An arginine juts from one helix of the target, a transcription elongation factor from Shewanella, offering both a positive charge and a long aliphatic stem. Elsewhere in the site, strands and loops present hydrophobic side chains alongside hydroxyl groups and exposed backbone. All structures and outcomes here are computed, and none has been measured by experiment.

The target sequence: MSRNKASLQQQIIEVLNQLQSVAKQAANQAHVTATHSESIARSKYETFGLEASYLAHGQTHRVAQLQQDIRTIGAMPVCHYTEDDAIDIGALVFVEDQAQMVQALFVSPCAGGVKVSFDCTLFDTDLAVNEVMLITPQSPLGQALMGQYLDEPLTIQLGNSCKLLEIIAVF

The starting design, a 66-residue minibinder: MSEEYKEVIEYLKFFKENSKKYRKLFEEEGYTFAEMYEILEKEAEEKGMSVLEYAWNLKMEVELEN

Predicted structure:
């Protein structure tokens, strides 16, 4: 139980490291392209180097952001939640929609939207889920989850519609 | 191209196929995927989310419309 949550948090860090490595490679390649194009393209008609320069800047910012995310999640304690605990940062939450589709969500302070492959049957043999998505309290689903319990209804406002979910497990 | 960028482009492809609003933006108003990525990135920043999480929330909206 506690080993599985620690393994999940370690897997999250590993995925973020992989994303950062890819972003570093992309930033370096875009920088190399921009430097060559800017050196050759002293002409106002060659814009390829300028576009690559914008890409290099964006990827460098992403690298720094991922580095901060890795530090933030790496400094988190491994949190353990039961049915008696209000959902908060560090909870692993399983939700079921009205179509009986189950999704595993990790309530994270950052890196929302990142997907992590993890065999969730390690938490409960009845939940055949292979992927955990990070969500933050800033998102509609994250806002709806914060402070909730297994026995409370969960309604998420999405545009002009709402989505009804049930919290079926917490770890 | 980062993994994040690629994933958001896949969300945008889904939106183009499954949302009248996004189909109009791509097909009638001529937005490229790169332009739409920048729009989503700006919108996500305004809402305090990563572009990835924002795109995922939009996917849930599009799914409810269908």

At the start, the binder's helix 1 meets that arginine, target R62, while its helix 4 lies across the target's strands and loops. Mutations always refer to the binder. Each mutant is built on the running best, and its mutations are kept only if it takes over that role.

The first mutant is A34->F + N57->I. A34, in helix 3, has no steady contact, and N57, in helix 4, rests against target P140. Next to the starting design, this variant is predicted to bind better, and it becomes the running best. F34 reaches target E51 and Y54, I57 covers target S139 and P140, and binder M60 shifts from target L158 to K163. Both substitutions plausibly bury more nonpolar surface, though their shares cannot be separated.

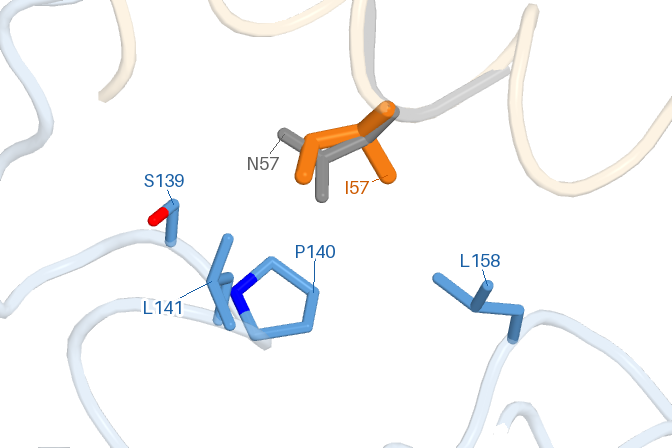
N57->I near target S139, P140 and L141, with the old side chain gray, the new one orange and target residues blue. These views use one predicted model apiece and draw its polar contacts as dashes; only those that persist from model to model count as bonds in the text.

L52->F + E53->Q + I57->Q + M60->A alters helix 4. L52 touches target G113, I57 the S139 and P140 pair, and M60 target K163, while E53 hydrogen-bonds to the target's T136 backbone and to the T136 and S139 side chains. In the model, the combination strongly disfavors binding. No reliable pose emerges, so the cause could be altered hydrogen bonding, altered packing or both.

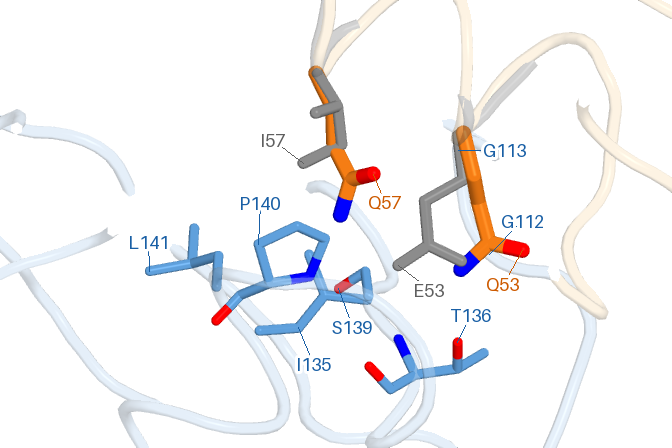
E53->Q and I57->Q, laid onto the earlier design's pose, near target T136, S139 and P140.

In S2->D + F33->Y + K59->Q + E65->N, only S2 starts with a steady contact, a hydrogen bond to target Q59. Predicted binding improves, making this the running best. D2 lies against target Q59 and forms a salt bridge with R62, N65 hydrogen-bonds to target S161, and binder Y37 gains a hydrogen bond to R62. Positions 33 and 59 of the binder remain out of contact, so the new polar links are the likelier explanation.

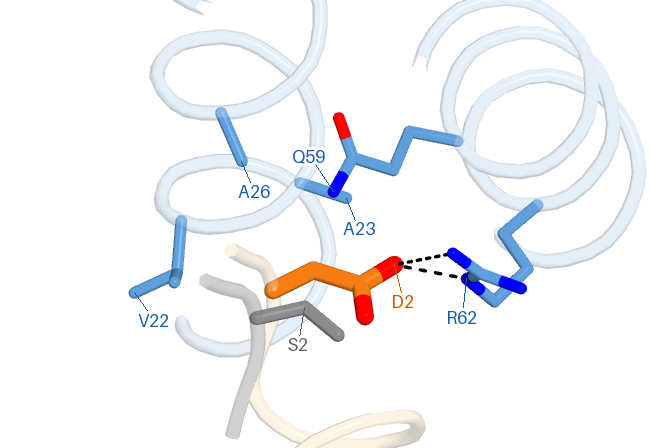
S2->D beside target Q59 and R62.

D2->L + E61->W replaces that aspartate and a helix 4 glutamate resting on target L158. The computed takeaway is that binding deteriorates sharply. W61 still meets L158, but L2 merely grazes target L55, and binder E4 and Y37 lose their packing and hydrogen bond, respectively, with R62. Leucine cannot pair with a charge, which may loosen this whole corner, although the tryptophan could also contribute.

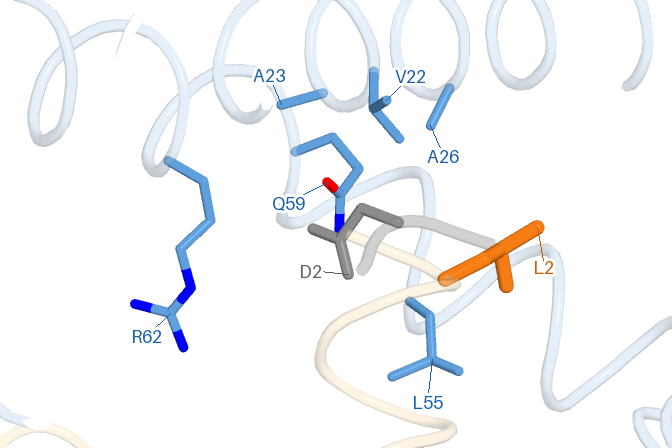
D2->L near target L55, Q59 and R62.

E4->D + Y11->H changes helix 1, where E4 both lies along target R62 and pairs with its charge, and Y11 brushes target K115 and M133. Assuming the binder acquires both, the complex is expected to be much less stable. D4 keeps the salt bridge but loses the packing, binder D2 and Y37 let go of R62, and H11 has no steady contact. Charge alone seems insufficient at position 4, perhaps because aspartate is too short.

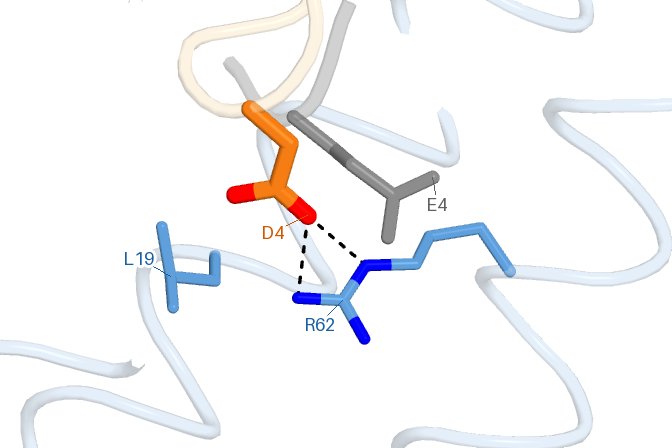
E4->D with target L19 and R62.

W56->P + L64->A targets two large side chains of helix 4. W56 sits among target L105, M133, I135 and L141, and L64 lies along target S161, C162 and K163. Our model suggests that the pair severely hinders recognition, and it finds no dependable placement. Both mutations remove hydrophobic bulk, and proline probably distorts the helix too.

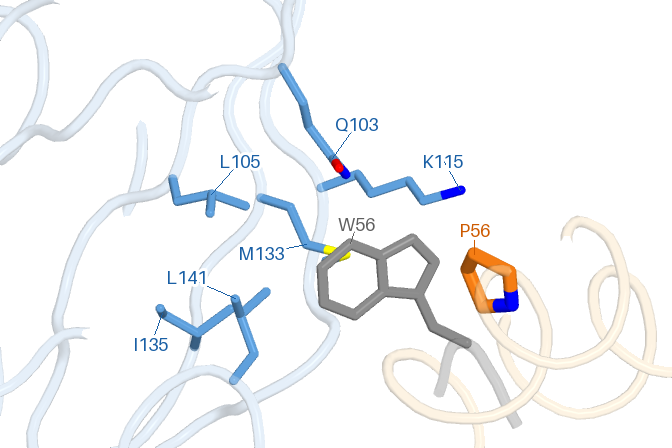
W56->P among target L105, M133, I135 and L141.

L52->G + W56->E changes the same tryptophan and the leucine against target G113. Next to the running best, this variant is predicted to bind far worse, with no trustworthy pose. A carboxylate is a poor match for the hydrophobic patch around the indole, and glycine may weaken the helix while giving up its packing.

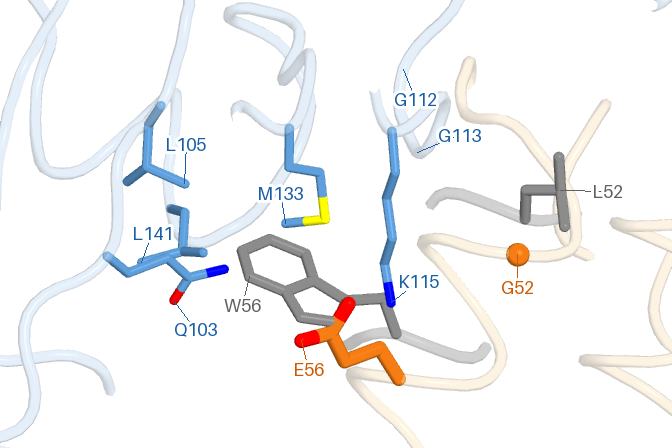
W56->E and L52->G near target L105, G113, M133 and L141.

L52->I + E61->K revisits the contacts with target G113 and L158. These mutations strongly disfavor binding in the calculation, which leaves the binder's position unresolved. Isoleucine branches closer to the backbone and may fit badly against the glycine, while lysine reverses a charge near target K163. The contacts do not say which matters.

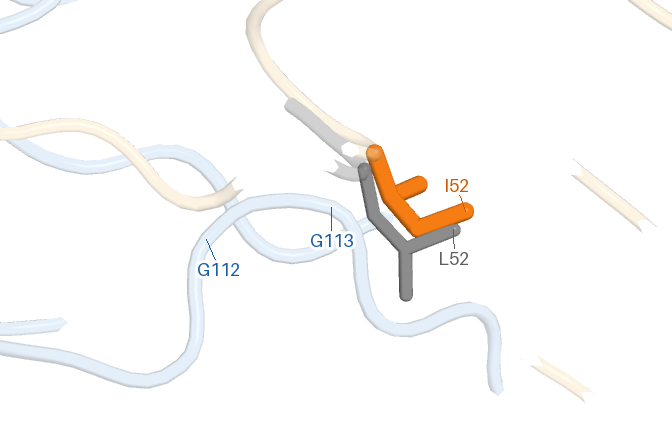
L52->I beside target G112 and G113.

D2->E + E4->K + E38->F + L64->I involves both acidic partners of target R62, a helix 3 residue touching target Y54, and the leucine by target S161 to K163. Modelled binding deteriorates greatly, and no convincing complex forms. Repulsion between the new lysine and R62 is one plausible cause among several.

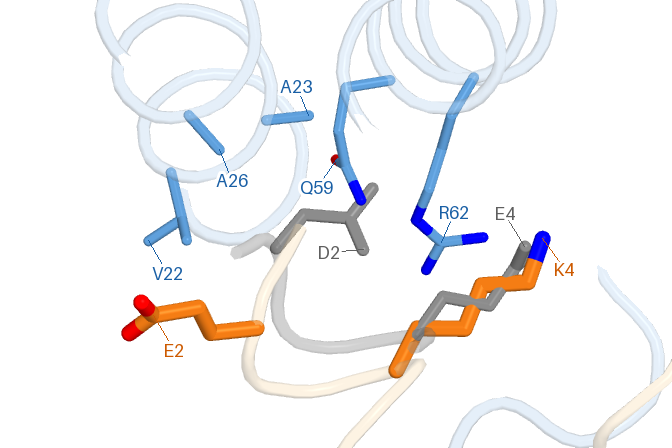
D2->E and E4->K near target Q59 and R62.

D2->H + E53->N exchanges the aspartate paired with target R62 and the glutamate bonded to target T136 and S139. The takeaway from the prediction is a steep decline in binding, without a credible pose. Histidine offers no negative charge, and asparagine is shorter and neutral, so both polar anchors probably suffer.

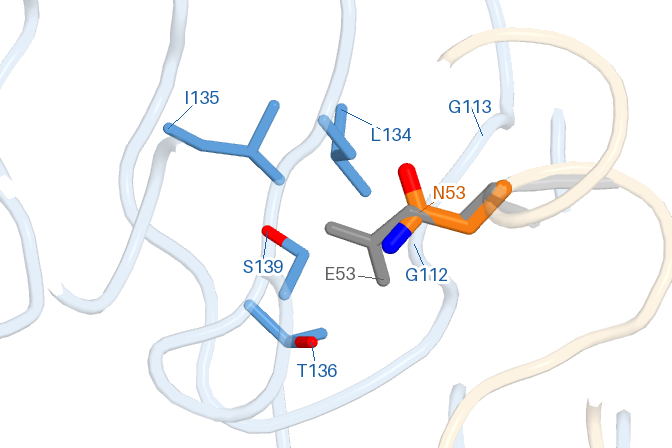
E53->N, laid onto the earlier design's pose, near target I135, T136 and S139.

E7->D + L52->V + E53->M + L64->K alters a salt bridge to target K115 along with the helix 4 contacts at target G113, T136, S139 and S161 to K163. With these changes, the complex is expected to be far less stable, and its geometry is uncertain. Methionine cannot reproduce the carboxylate's hydrogen bonds, but the other mutations may also be costly.

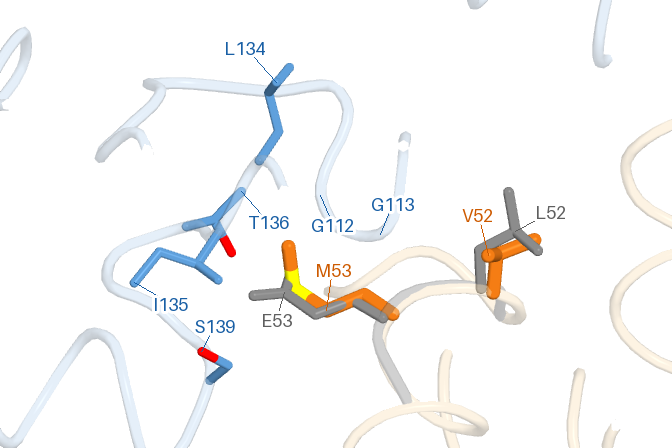
E53->M and L52->V, laid onto the earlier design's pose, near target G113, T136 and S139.

In E4->D + F34->G + Y37->K + L64->Q, the outgoing E4 and Y37 engage target R62, F34 covers target E51, Y54 and L55, and L64 meets target S161 to K163. Our model suggests that recognition is badly hindered, and it cannot place the binder reliably. Losing the phenyl ring and putting lysine near R62 are both plausible liabilities, as is a polar residue at 64.

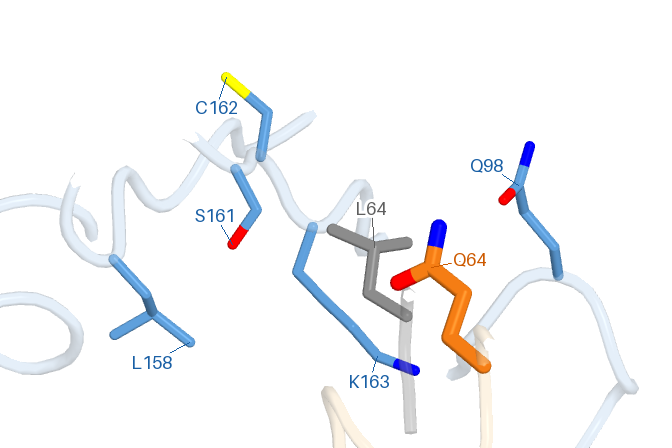
L64->Q near target S161, C162 and K163.

E53->Q + E61->D makes conservative swaps at the glutamates facing target T136 and S139, and target L158. Against the running best, the variant is predicted to bind much worse, with no settled pose. Glutamine keeps the length but turns an accepting oxygen into a donor group, which may break the hydrogen-bond network. The shorter D61 could also lose its reach.

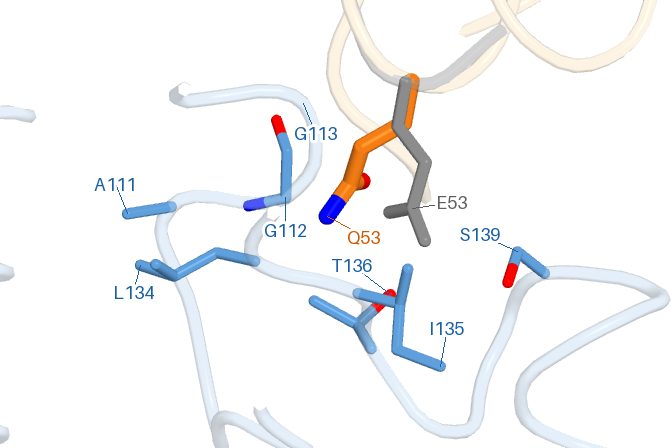
E53->Q, laid onto the earlier design's pose, near target G112, T136 and S139.

E53->D + L64->I keeps the charge facing target T136 and S139 and the hydrophobicity facing target C162. The pair is computed to disfavor binding heavily, and no pose is well supported. Aspartate may fall short of the hydrogen-bond donors, suggesting that reach matters here, though the isoleucine is not tested alone.

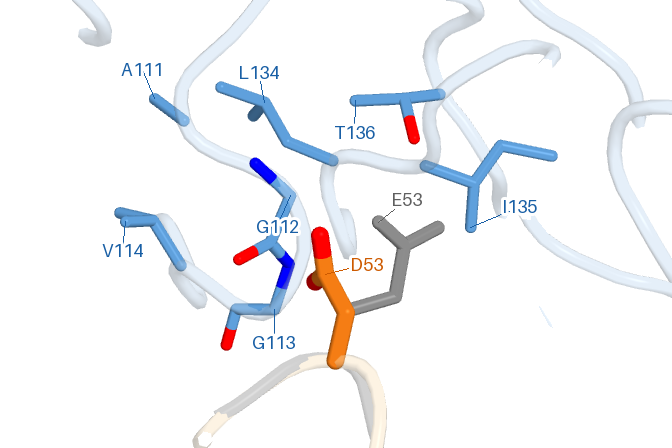
E53->D, laid onto the earlier design's pose, near target G112, I135 and T136.

K47->R + E53->R combines a helix 3 lysine that only skims target Q138 with the glutamate at target T136 and S139. Predicted binding deteriorates drastically, leaving no dependable structure. Arginine at 53 is the likelier cause, since it brings a bulky donor to a backbone and hydroxyls that had been served by an acceptor.

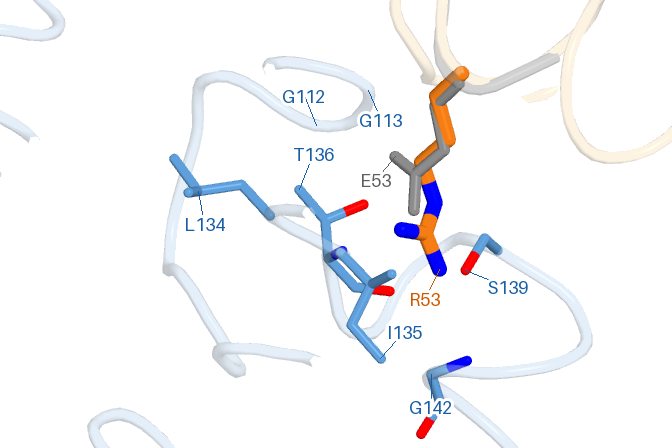
E53->R, laid onto the earlier design's pose, near target T136 and S139.

E4->Q + E38->K changes the glutamate that lies along and pairs with target R62, and the one touching target Y54. The modelled takeaway is that binding improves, and this becomes the running best. Q4 still lies against R62 without the salt bridge, and K38 still touches Y54. Set beside E4->D, this hints that length counts for more than charge at position 4. The contacts do not explain the gain itself, although K38 may suit the nearby target E51.

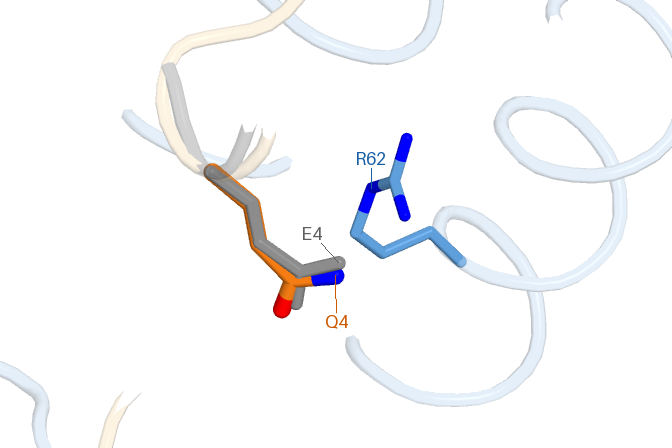
E4->Q beside target R62.

In E3->Q + E41->R + M60->P + E61->F, E3 touches target V22, E41 hydrogen-bonds to target Y54, M60 grazes target L158 and K163, and E61 rests on L158. Should the binder acquire this set, the complex is expected to be much less stable. No firm pose results. Proline may kink helix 4, and arginine may forfeit the bond to the tyrosine.

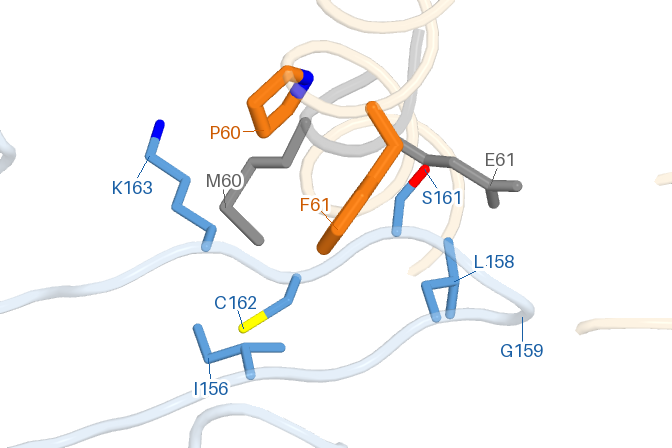
E61->F and M60->P near target L158, S161 and K163.

K38->M + E53->Q + I57->R + E61->S alters contacts with target Y54, the T136 to P140 loop and L158. Our model suggests a major loss of recognition, with the binder's placement in doubt. The carboxylate at 53 disappears again, and arginine probably suits the proline's ring less well than isoleucine does.

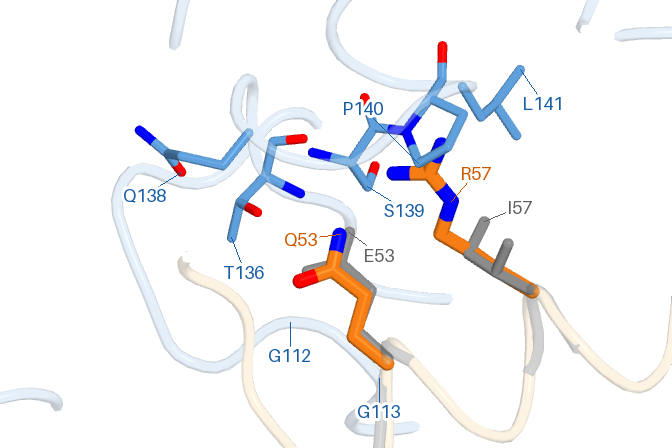
E53->Q and I57->R, laid onto the earlier design's pose, near target T136, S139 and P140.

M1->H + L52->V + E53->R + L64->A replaces the methionine on target L55 and the helix 4 residues at target G113, T136, S139 and S161 to K163. Next to the running best, this variant is predicted to bind far worse and has no reliable pose. Smaller side chains at 52 and 64 probably compound the charge reversal at 53.

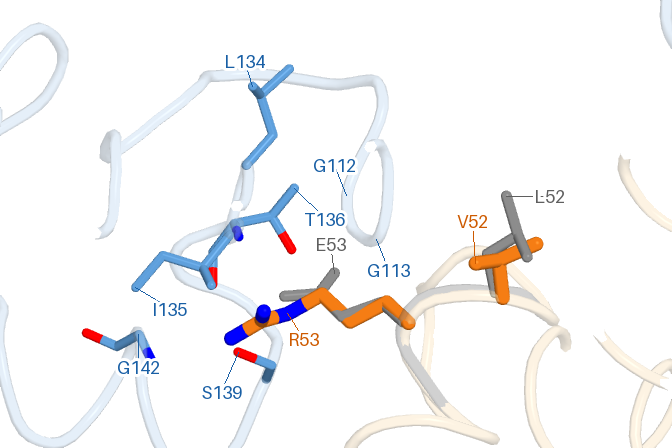
E53->R and L52->V, laid onto the earlier design's pose, near target G113, T136 and S139.

The best design overall is the E4->Q + E38->K mutant, which also carries S2->D, F33->Y, A34->F, N57->I, K59->Q and E65->N. It is predicted to bind far better than the start, with a confidently modelled interface.

Its sequence: MDEQYKEVIEYLKFFKENSKKYRKLFEEEGYTYFEMYKILEKEAEEKGMSVLEYAWILQMEVELNN

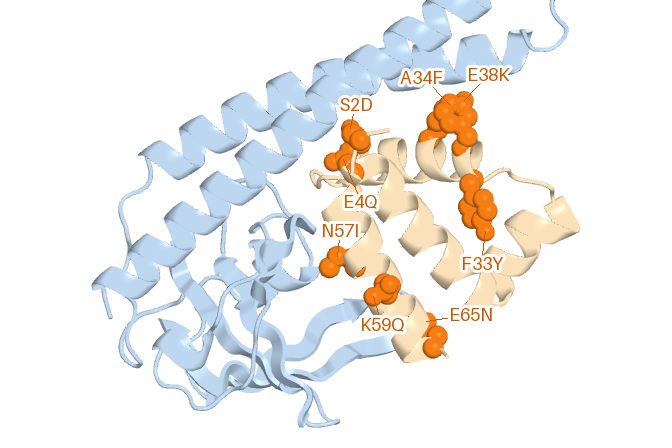
The whole final complex, with the target pale blue, the binder pale orange and side chains that differ from the start as orange spheres.

The predictions favor an intact helix 4 with glutamate at 53, accepting hydrogen bonds from target T136 and S139, and tryptophan at 56, covering target L105, M133, I135 and L141. Around these they favor leucine at 52 against target G113, isoleucine at 57 on target P140, glutamate at 61 on target L158, and leucine at 64 with asparagine at 65 by target S161. At the target's helices, they favor aspartate at binder position 2 paired with R62, a side chain at 4 long enough to lie along that arginine, and an aromatic ring at 34 against Y54 and L55. Binder E7 and E41 add polar links to target K115 and Y54.

They disfavor prolines in helix 4, loss of hydrophobic bulk at 52, 56 or 64, lysine facing target R62, and every replacement tried for E53, even conservative ones. Because every mutant combines mutations, these preferences are inferences, and they are best supported at positions such as 53, where varied substitutions give the same predicted result.